Researcher: The target is a protein adenylyltransferase: MEKEEILKLIRNLNPQIQDKYNAQIKAIFGSYVRGEETPDSDLDVLVEFNESANLLDLVELSQFLEDEIHINIDVVPIDTVRKEIKKQVMKEAILV

The starting nanobody, numbered sequentially along its chain, is: EVQLVESGGGVVQPGGSLRLSCAASGFTDDNPPMAWYRQAAGIERELIASILGYDIISYVDSVKGRFTISRDNSENTMYLQMNSLRAEDTGLYYCARARPRRSGVFYWGQGTLVTVSS

Modelled complex:
């Protein structure tokens, strides 16, 4: 699945994600954006969680996205990105 | 080598307090998603408190106002302060930490036993 198709699917899913998982997908990044993905690669998604979110929201969102997209998903909360790589992640990220 | 080690469990009377610790080693990420789970005998582990990054803290209703999750990133340690303990709080308490690059998969500790009995 090409990154443009992934972006379209994510945009269509975001309203449901916001309602069910207290979250919004803001961007994709990593190997799928760089065209370096393998069958074992994760799709890296950058996620903003609401203040009411909990760990189950993250876990269930990850499972939901894998079920919908049929690709391994790495849900990365914006607040948890390591500061030494944060600038690089934001430079390569493609906004949803 | 990645490890999570819980400590601070024990036997207390109803109304008592305990402070649990979860020491992490072998990790290099900042502010990972972490949580406390508990498991009573014969029941699935249940999420009781979680912390996502700096500011997103949540509790299940049964522990709100009694338990406080916190962490000290300088010591790579997460805490659970448990006050006003009740018999139904008895169980094994586990910490969980999201894996780097695999956020839907967690490292788990071995658990620390909390027994609340009169």
């Amino acid at each position: 699945m090409e990154k443009e198709e992934i972006l379209k699917l994510i945009r269509n899913l975001n309203p449901q994600i916001q309602d069910k998982y207290n979250a919004q997908i803001k961007a994709i990044f990593g190997s799928y954006v760089r065209g370096e993905e393998t069958p074992d690669s994760d799709l890296d998604v950058l996620v903003e969680f609401n203040e009411s979110a909990n760990l189950l929201d993250l876990v269930e969102l990850s499972q939901f996205l894998e079920d919908e997209i049929h690709i391994n998903i790495d849900v990365v909360p914006i607040d948890t990105v390591r500061k030494e790589i944060k600038k690089q992640v934001m430079k390569e990220a493609i906004l949803v | 080598e990645v490890q999570l080690v819980e400590s601070g469990g024990g036997v207390v009377q109803p109304g008592g307090s305990l402070r649990l610790s979860c020491a992490a080693s072998g990790f290099t990420d900042d502010n990972p998603p972490m949580a406390w789970y508990r498991q009573a005998a014969g029941i699935e582990r249940e999420l009781i408190a979680s912390i996502l990054g700096y500011d997103i803290i949540s509790y299940v209703d049964s522990v709100k106002g009694r338990f406080t999750i916190s962490r000290d990133n300088s010591e790579n340690t997460m805490y659970l302060q448990m006050n006003s303990l009740r018999a139904e709080d008895t169980g094994l308490y586990y910490c969980a930490r999201a894996r780097p690059r695999r956020s839907g998969v967690f490292y788990w500790g071995q658990g620390t036993l909390v027994t609340v009995s009169s």

Modeller: All structures and binding effects here are inferred by computation, not measured.

Researcher: Binder S58 grazes target A53 and N54, binder S103 hydrogen-bonds to target D74 and V75, and binder G104 brushes target S62. Could S58N, S103T and G104S boost binding?

Modeller: Yes, they are predicted to, and this variant becomes the baseline. N58 hydrogen-bonds to the target backbone at E51 and A53. T103 still bonds to target D74 and V75 and adds packing against L58, while S104 bonds to target S62. Elsewhere, binder T28 gains a bond to target R82, and binder Y54 loses one to target D79. The added contacts probably help, but no single mutation can take the credit.

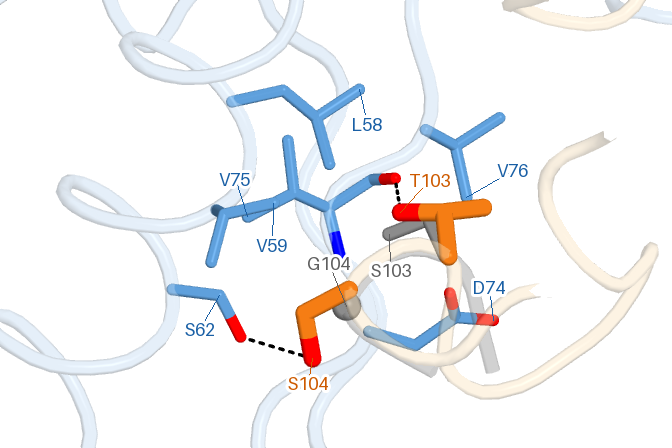
S103T and G104S, with old side chains in gray, new ones in orange, and target residues including L58, S62, D74 and V75 in blue. In every panel, a dashed line is a polar contact in that particular model; the text follows the consensus of the predictions, so the two can differ.

Researcher: Does N58L, replacing the asparagine bonded to target E51 and A53, make this a weaker binder?

Modeller: Yes, far weaker in the prediction. No reliable pose emerges, so the new contacts are unknown. Leucine's side chain cannot hydrogen-bond to that loop's backbone, which may explain the loss.

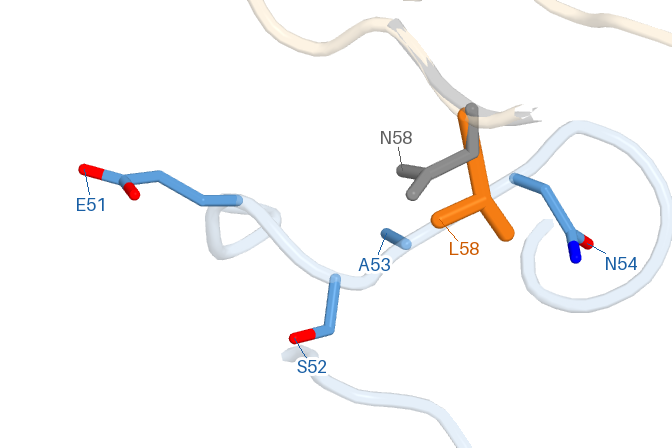
N58L beside target E51, S52, A53 and N54.

Researcher: Binder T103 touches target L58 and bonds to D74 and V75. How should T103P rank against the baseline?

Modeller: Below it in predicted binding. Proline keeps the L58 contact but loses both bonds, and binder S104 loses its bond to target S62. With neither a hydroxyl nor a backbone NH, proline seems a poor partner for this target strand.

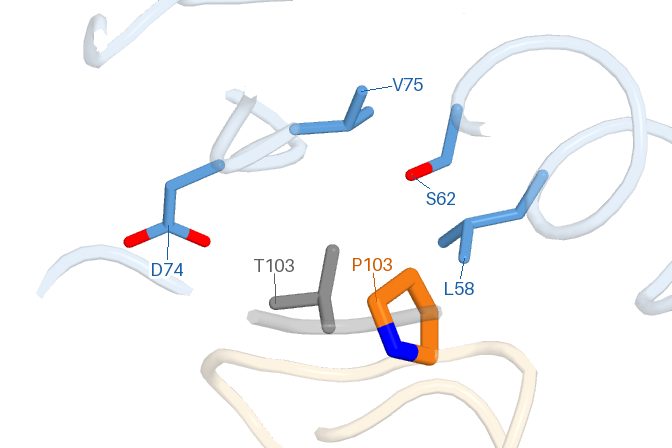
T103P with target L58, S62, D74 and V75.

Researcher: Binder L52, in CDR2, nestles against target F49, A53, N54 and L55. Should L52T go into affinity maturation?

Modeller: No; it is predicted to undermine binding severely, with no dependable pose. Shorter, more polar threonine probably cannot cover this largely hydrophobic patch.

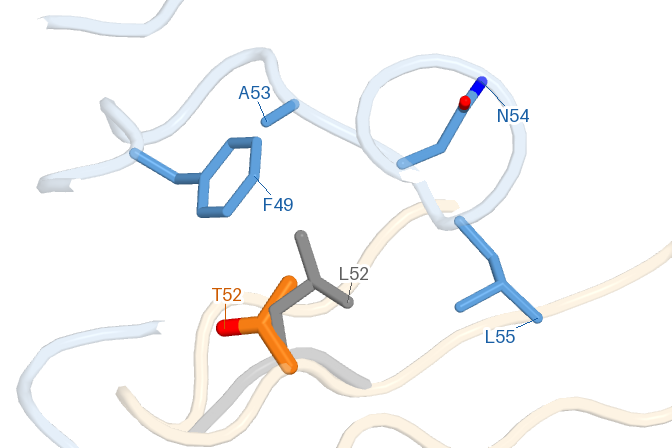
L52T, overlaid on the earlier design's pose, with target F49, A53, N54 and L55.

Researcher: Binder N31 bonds to the backbone of target D79, binder P32 grazes target T80, and binder R102 has a salt bridge to target D42 and a bond to D74. Do N31Q, P32W and R102Q affect binding at all?

Modeller: Yes, they weaken predicted binding. Q31 rests on target T80 and W32 on target V76, P77 and T80, but Q102 finds no lasting partner. Binder T28 and T103 also lose backbone bonds, though Y54 regains one. The new packing apparently fails to repay the lost polar contacts.

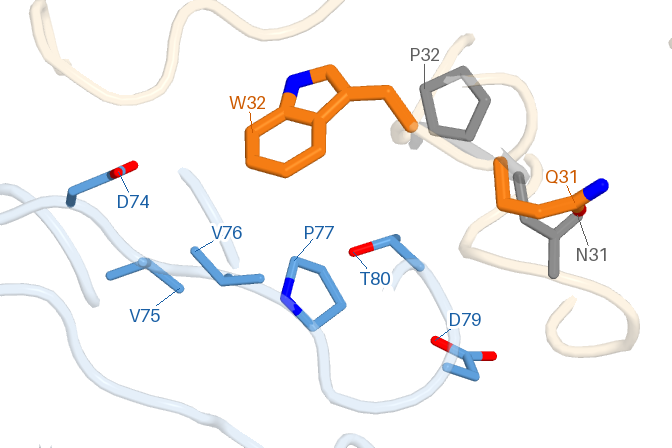
P32W and N31Q near target V76, P77, D79 and T80.

Researcher: Binder S50 bonds to the backbone of target L55, binder L52 covers the neighbouring patch, and binder R102 pairs with target D42. What do S50F, L52I and R102Y do to binding?

Modeller: They greatly weaken it in the prediction, leaving no trustworthy pose. Phenylalanine lacks serine's hydroxyl and may crowd the site, but the three effects cannot be separated.

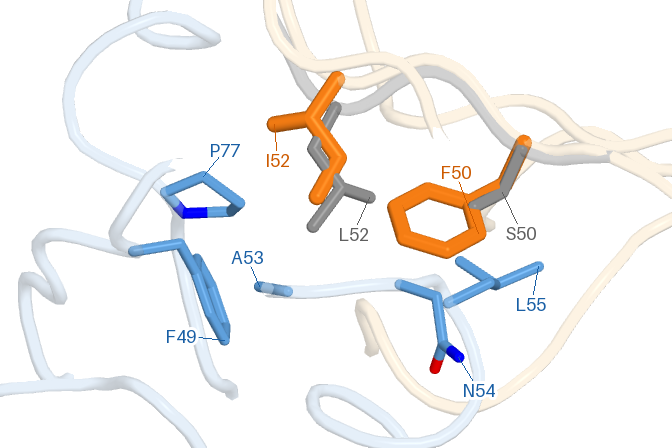
L52I and S50F, overlaid on the earlier design's pose, with target F49, A53, N54, L55 and P77.

Researcher: Binder F106, in CDR3, lies against target L55 and V59. Could F106L boost binding?

Modeller: Yes, a large boost is predicted, making this the baseline. Leucine touches the same helix residues, and its smaller side chain may let CDR3 settle better. Binder R101 takes over from R102 in the salt bridge to target D42, and binder T103 replaces S104 in bonding to target S62.

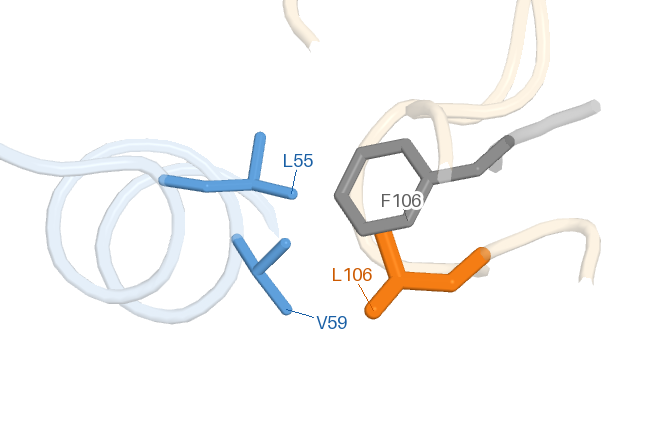
F106L against target L55 and V59.

Researcher: Binder D30 touches target R82 and sits near the like-charged E84. Binder R102 now pairs with target E66 and bonds to N72. Do D30Q and R102Y make a weaker binder?

Modeller: Yes, weaker as modelled. Q30 makes a backbone bond with target T80, while Y102 merely rests against target N72. Losing arginine's salt bridge and hydrogen bond may outweigh any relief of repulsion.

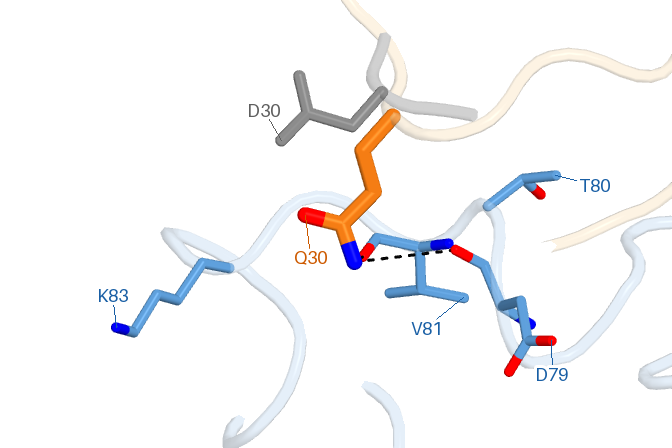
D30Q, with the old binder overlaid on the new pose, near target D79, T80, V81 and K83.

Researcher: Binder S50 touches target N54 and bonds to L55, and binder R101 pairs with target D42. Where does S50A with R101P rank?

Modeller: Far below the baseline in predicted binding. A50 keeps only the N54 contact, and P101 touches D42 without a salt bridge. Either lost polar interaction could be responsible.

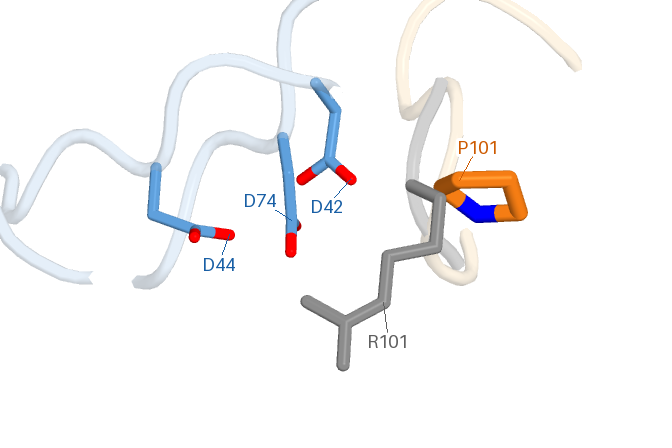
R101P near target D42, D44 and D74.

Researcher: Should S50L and R102K be carried forward? They replace that same serine and the arginine holding target E66 and N72.

Modeller: No; they are expected to undermine binding badly. L50 touches target L55 without the hydrogen bond, K102 has no stable contact, and binder L47 and L52 lose some packing. The leucine may displace its neighbours, and lysine's charge alone does not seem to preserve arginine's contacts.

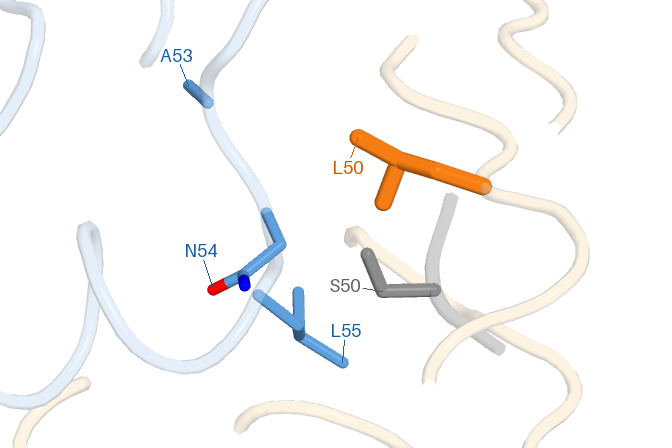
S50L beside target A53, N54 and L55.

Researcher: Binder Y54 skims target D79, and binder I56 lies on target F49, E51 and A53. Do Y54R and I56R do anything to binding?

Modeller: Yes, they strengthen predicted binding and join the baseline. R54 only brushes target D79 and T80, whereas R56 bonds to the target backbone at F49 and N50 and packs against N50 and E51. Binder N58 trades its bonds to target E51 and A53 for packing on A53 and N54. The new bonds and positive charge near acidic residues plausibly help, though neither mutation is tested alone.

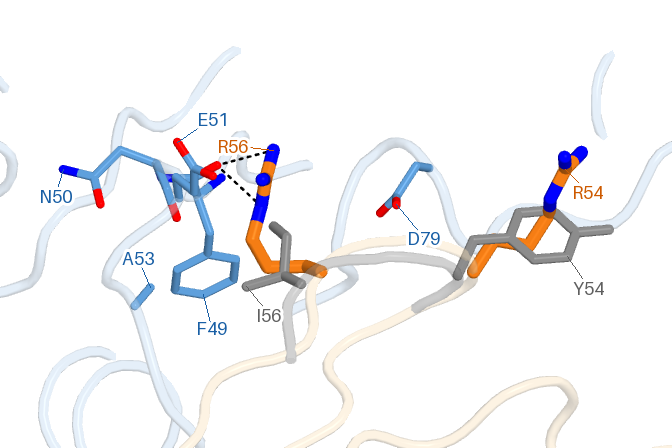
I56R and Y54R with target F49, N50, E51, A53 and D79.

Researcher: Binder P33, in CDR1, sits against target L58 and P77. Does P33N weaken the binder?

Modeller: Yes, predicted binding is weaker. Asparagine keeps L58 but loses P77, and binder S50 and L52 stop packing against target L55, despite some gains elsewhere in CDR2. The rigid, nonpolar ring probably suits this spot better.

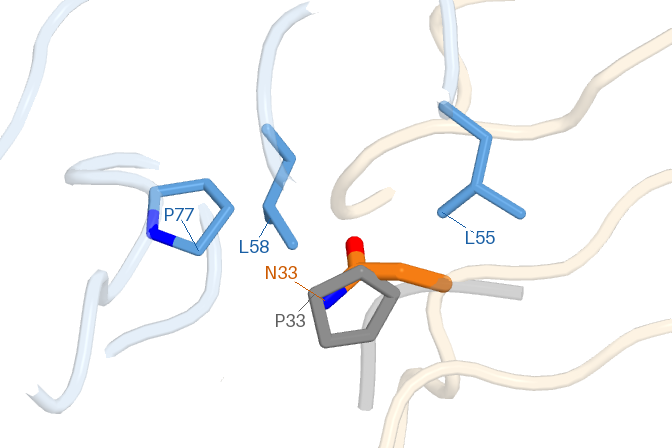
P33N with target L55, L58 and P77.

Researcher: Binder T103 now bonds to target S62, I73 and V75. How does T103P rank when paired with P33A, which removes the ring touching target L58 and P77?

Modeller: Far below the baseline in computed binding. A33 scarcely reaches target L55 and L58. P103 packs against target L58, S62 and V75 but makes none of threonine's bonds. Both losses likely contribute, since each position also fares worse when mutated alone.

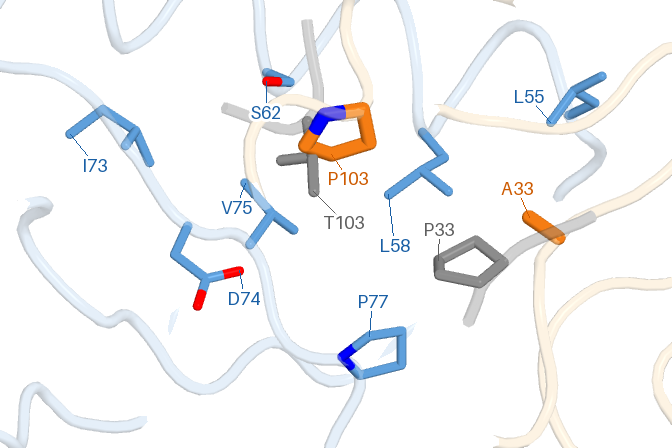
T103P and P33A among target L55, L58, S62, I73, V75 and P77.

Researcher: Binder L52 covers the patch around target F49 and L55, while binder N58 bonds to the backbone of target S52 and touches A53 and N54. Should L52Y and N58S go into affinity maturation?

Modeller: No; predicted binding drops sharply. Y52 reaches target L58 and bonds to the N54 backbone but loses A53, and S58 only skims the loop. Tyrosine's bulk, the lost asparagine contacts, or both may be to blame.

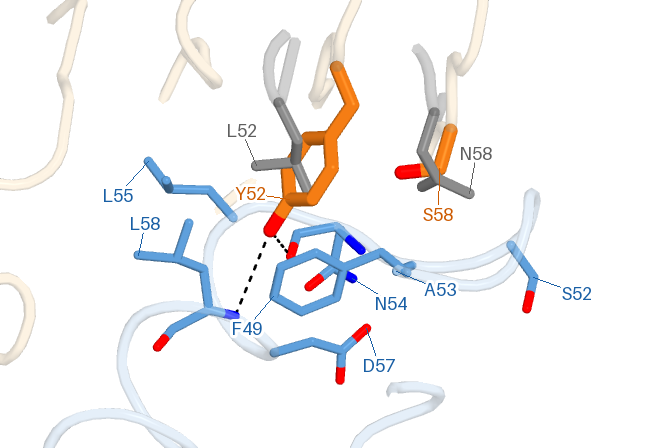
L52Y and N58S with target F49, S52, A53, N54, L55 and L58.

Researcher: Binder A98, in CDR3, just reaches target L58. Does A98P change binding at all?

Modeller: Not really; it is predicted to be neutral, so the baseline keeps alanine. Proline packs against target L55 and L58, while binder N31 loses contact with target T80, perhaps offsetting the gain.

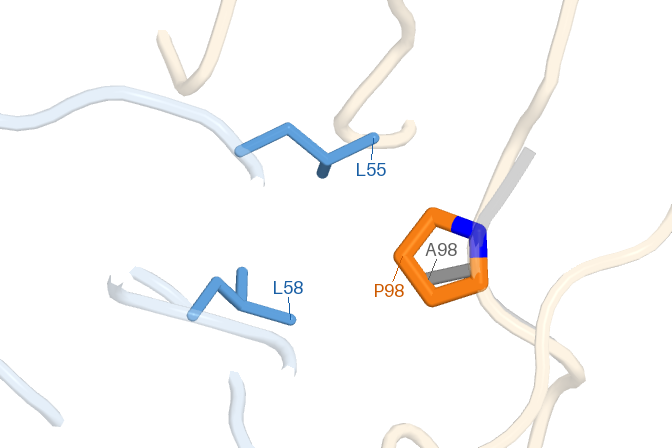
A98P beside target L55 and L58.

Researcher: Binder S104 touches target S62 and Q63 and bonds to E66. What does S104N do to binding?

Modeller: It weakens predicted binding. Asparagine keeps those contacts and adds a bond to target Q63, so the contacts do not explain the result.

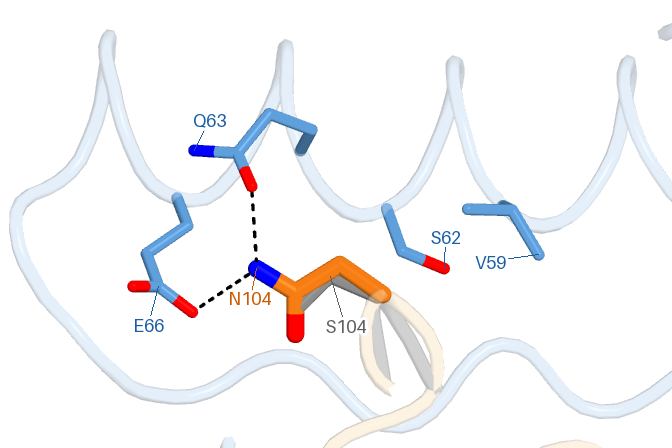
S104N with target V59, S62, Q63 and E66.

Researcher: Binder L106 rests on target L55 and V59. Could L106I boost binding?

Modeller: No, a large reduction is predicted. Isoleucine keeps V59 but loses L55, and binder R56 and N58 shed some packing. Branching next to the backbone may stop it spanning both helix residues as leucine and phenylalanine do.

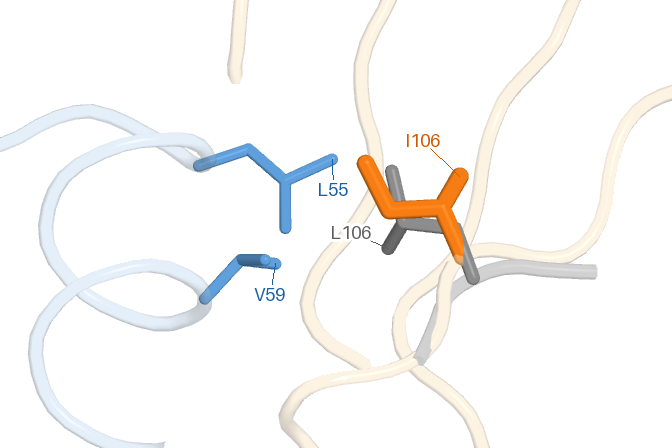
L106I with target L55 and V59.

Researcher: Which design is best overall?

Modeller: The one carrying Y54R, I56R, S58N, S103T, G104S and F106L, which has a confidently modelled interface and is predicted to bind far better than the start: EVQLVESGGGVVQPGGSLRLSCAASGFTDDNPPMAWYRQAAGIERELIASILGRDRINYVDSVKGRFTISRDNSENTMYLQMNSLRAEDTGLYYCARARPRRTSVLYWGQGTLVTVSS

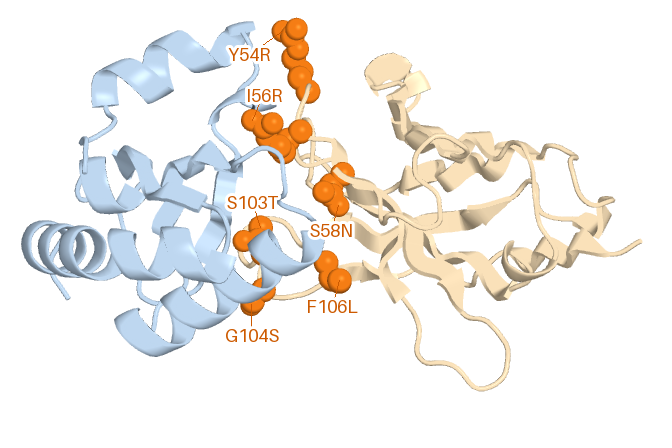
The final complex, with the target pale blue, the binder pale orange, and side chains that differ from the start as orange spheres.

Researcher: What does this target want from a binder?

Modeller: The predictions favor a closely fitted nonpolar centre over target F49, L55, L58, V59 and P77, supplied by proline at binder position 33 and leucines at 52 and 106.

Around it, they favor side chains that hydrogen-bond to the target's backbone: a small serine at binder position 50, asparagine at 58, threonine at 103, and arginine at 56, introduced together with R54. Binder R101 and R102 meet the acidic target residues D42 and E66, and position 104 does better with serine than asparagine.

They argue against threonine at binder position 52, isoleucine at 106, leucine at 58, proline at 103 and replacing P33. Every variant altering binder S50, R101 or R102 also fares worse, though always with other mutations present. Extra contacts alone do not ensure better predicted binding; side-chain shape and keeping the existing anchors appear to matter more.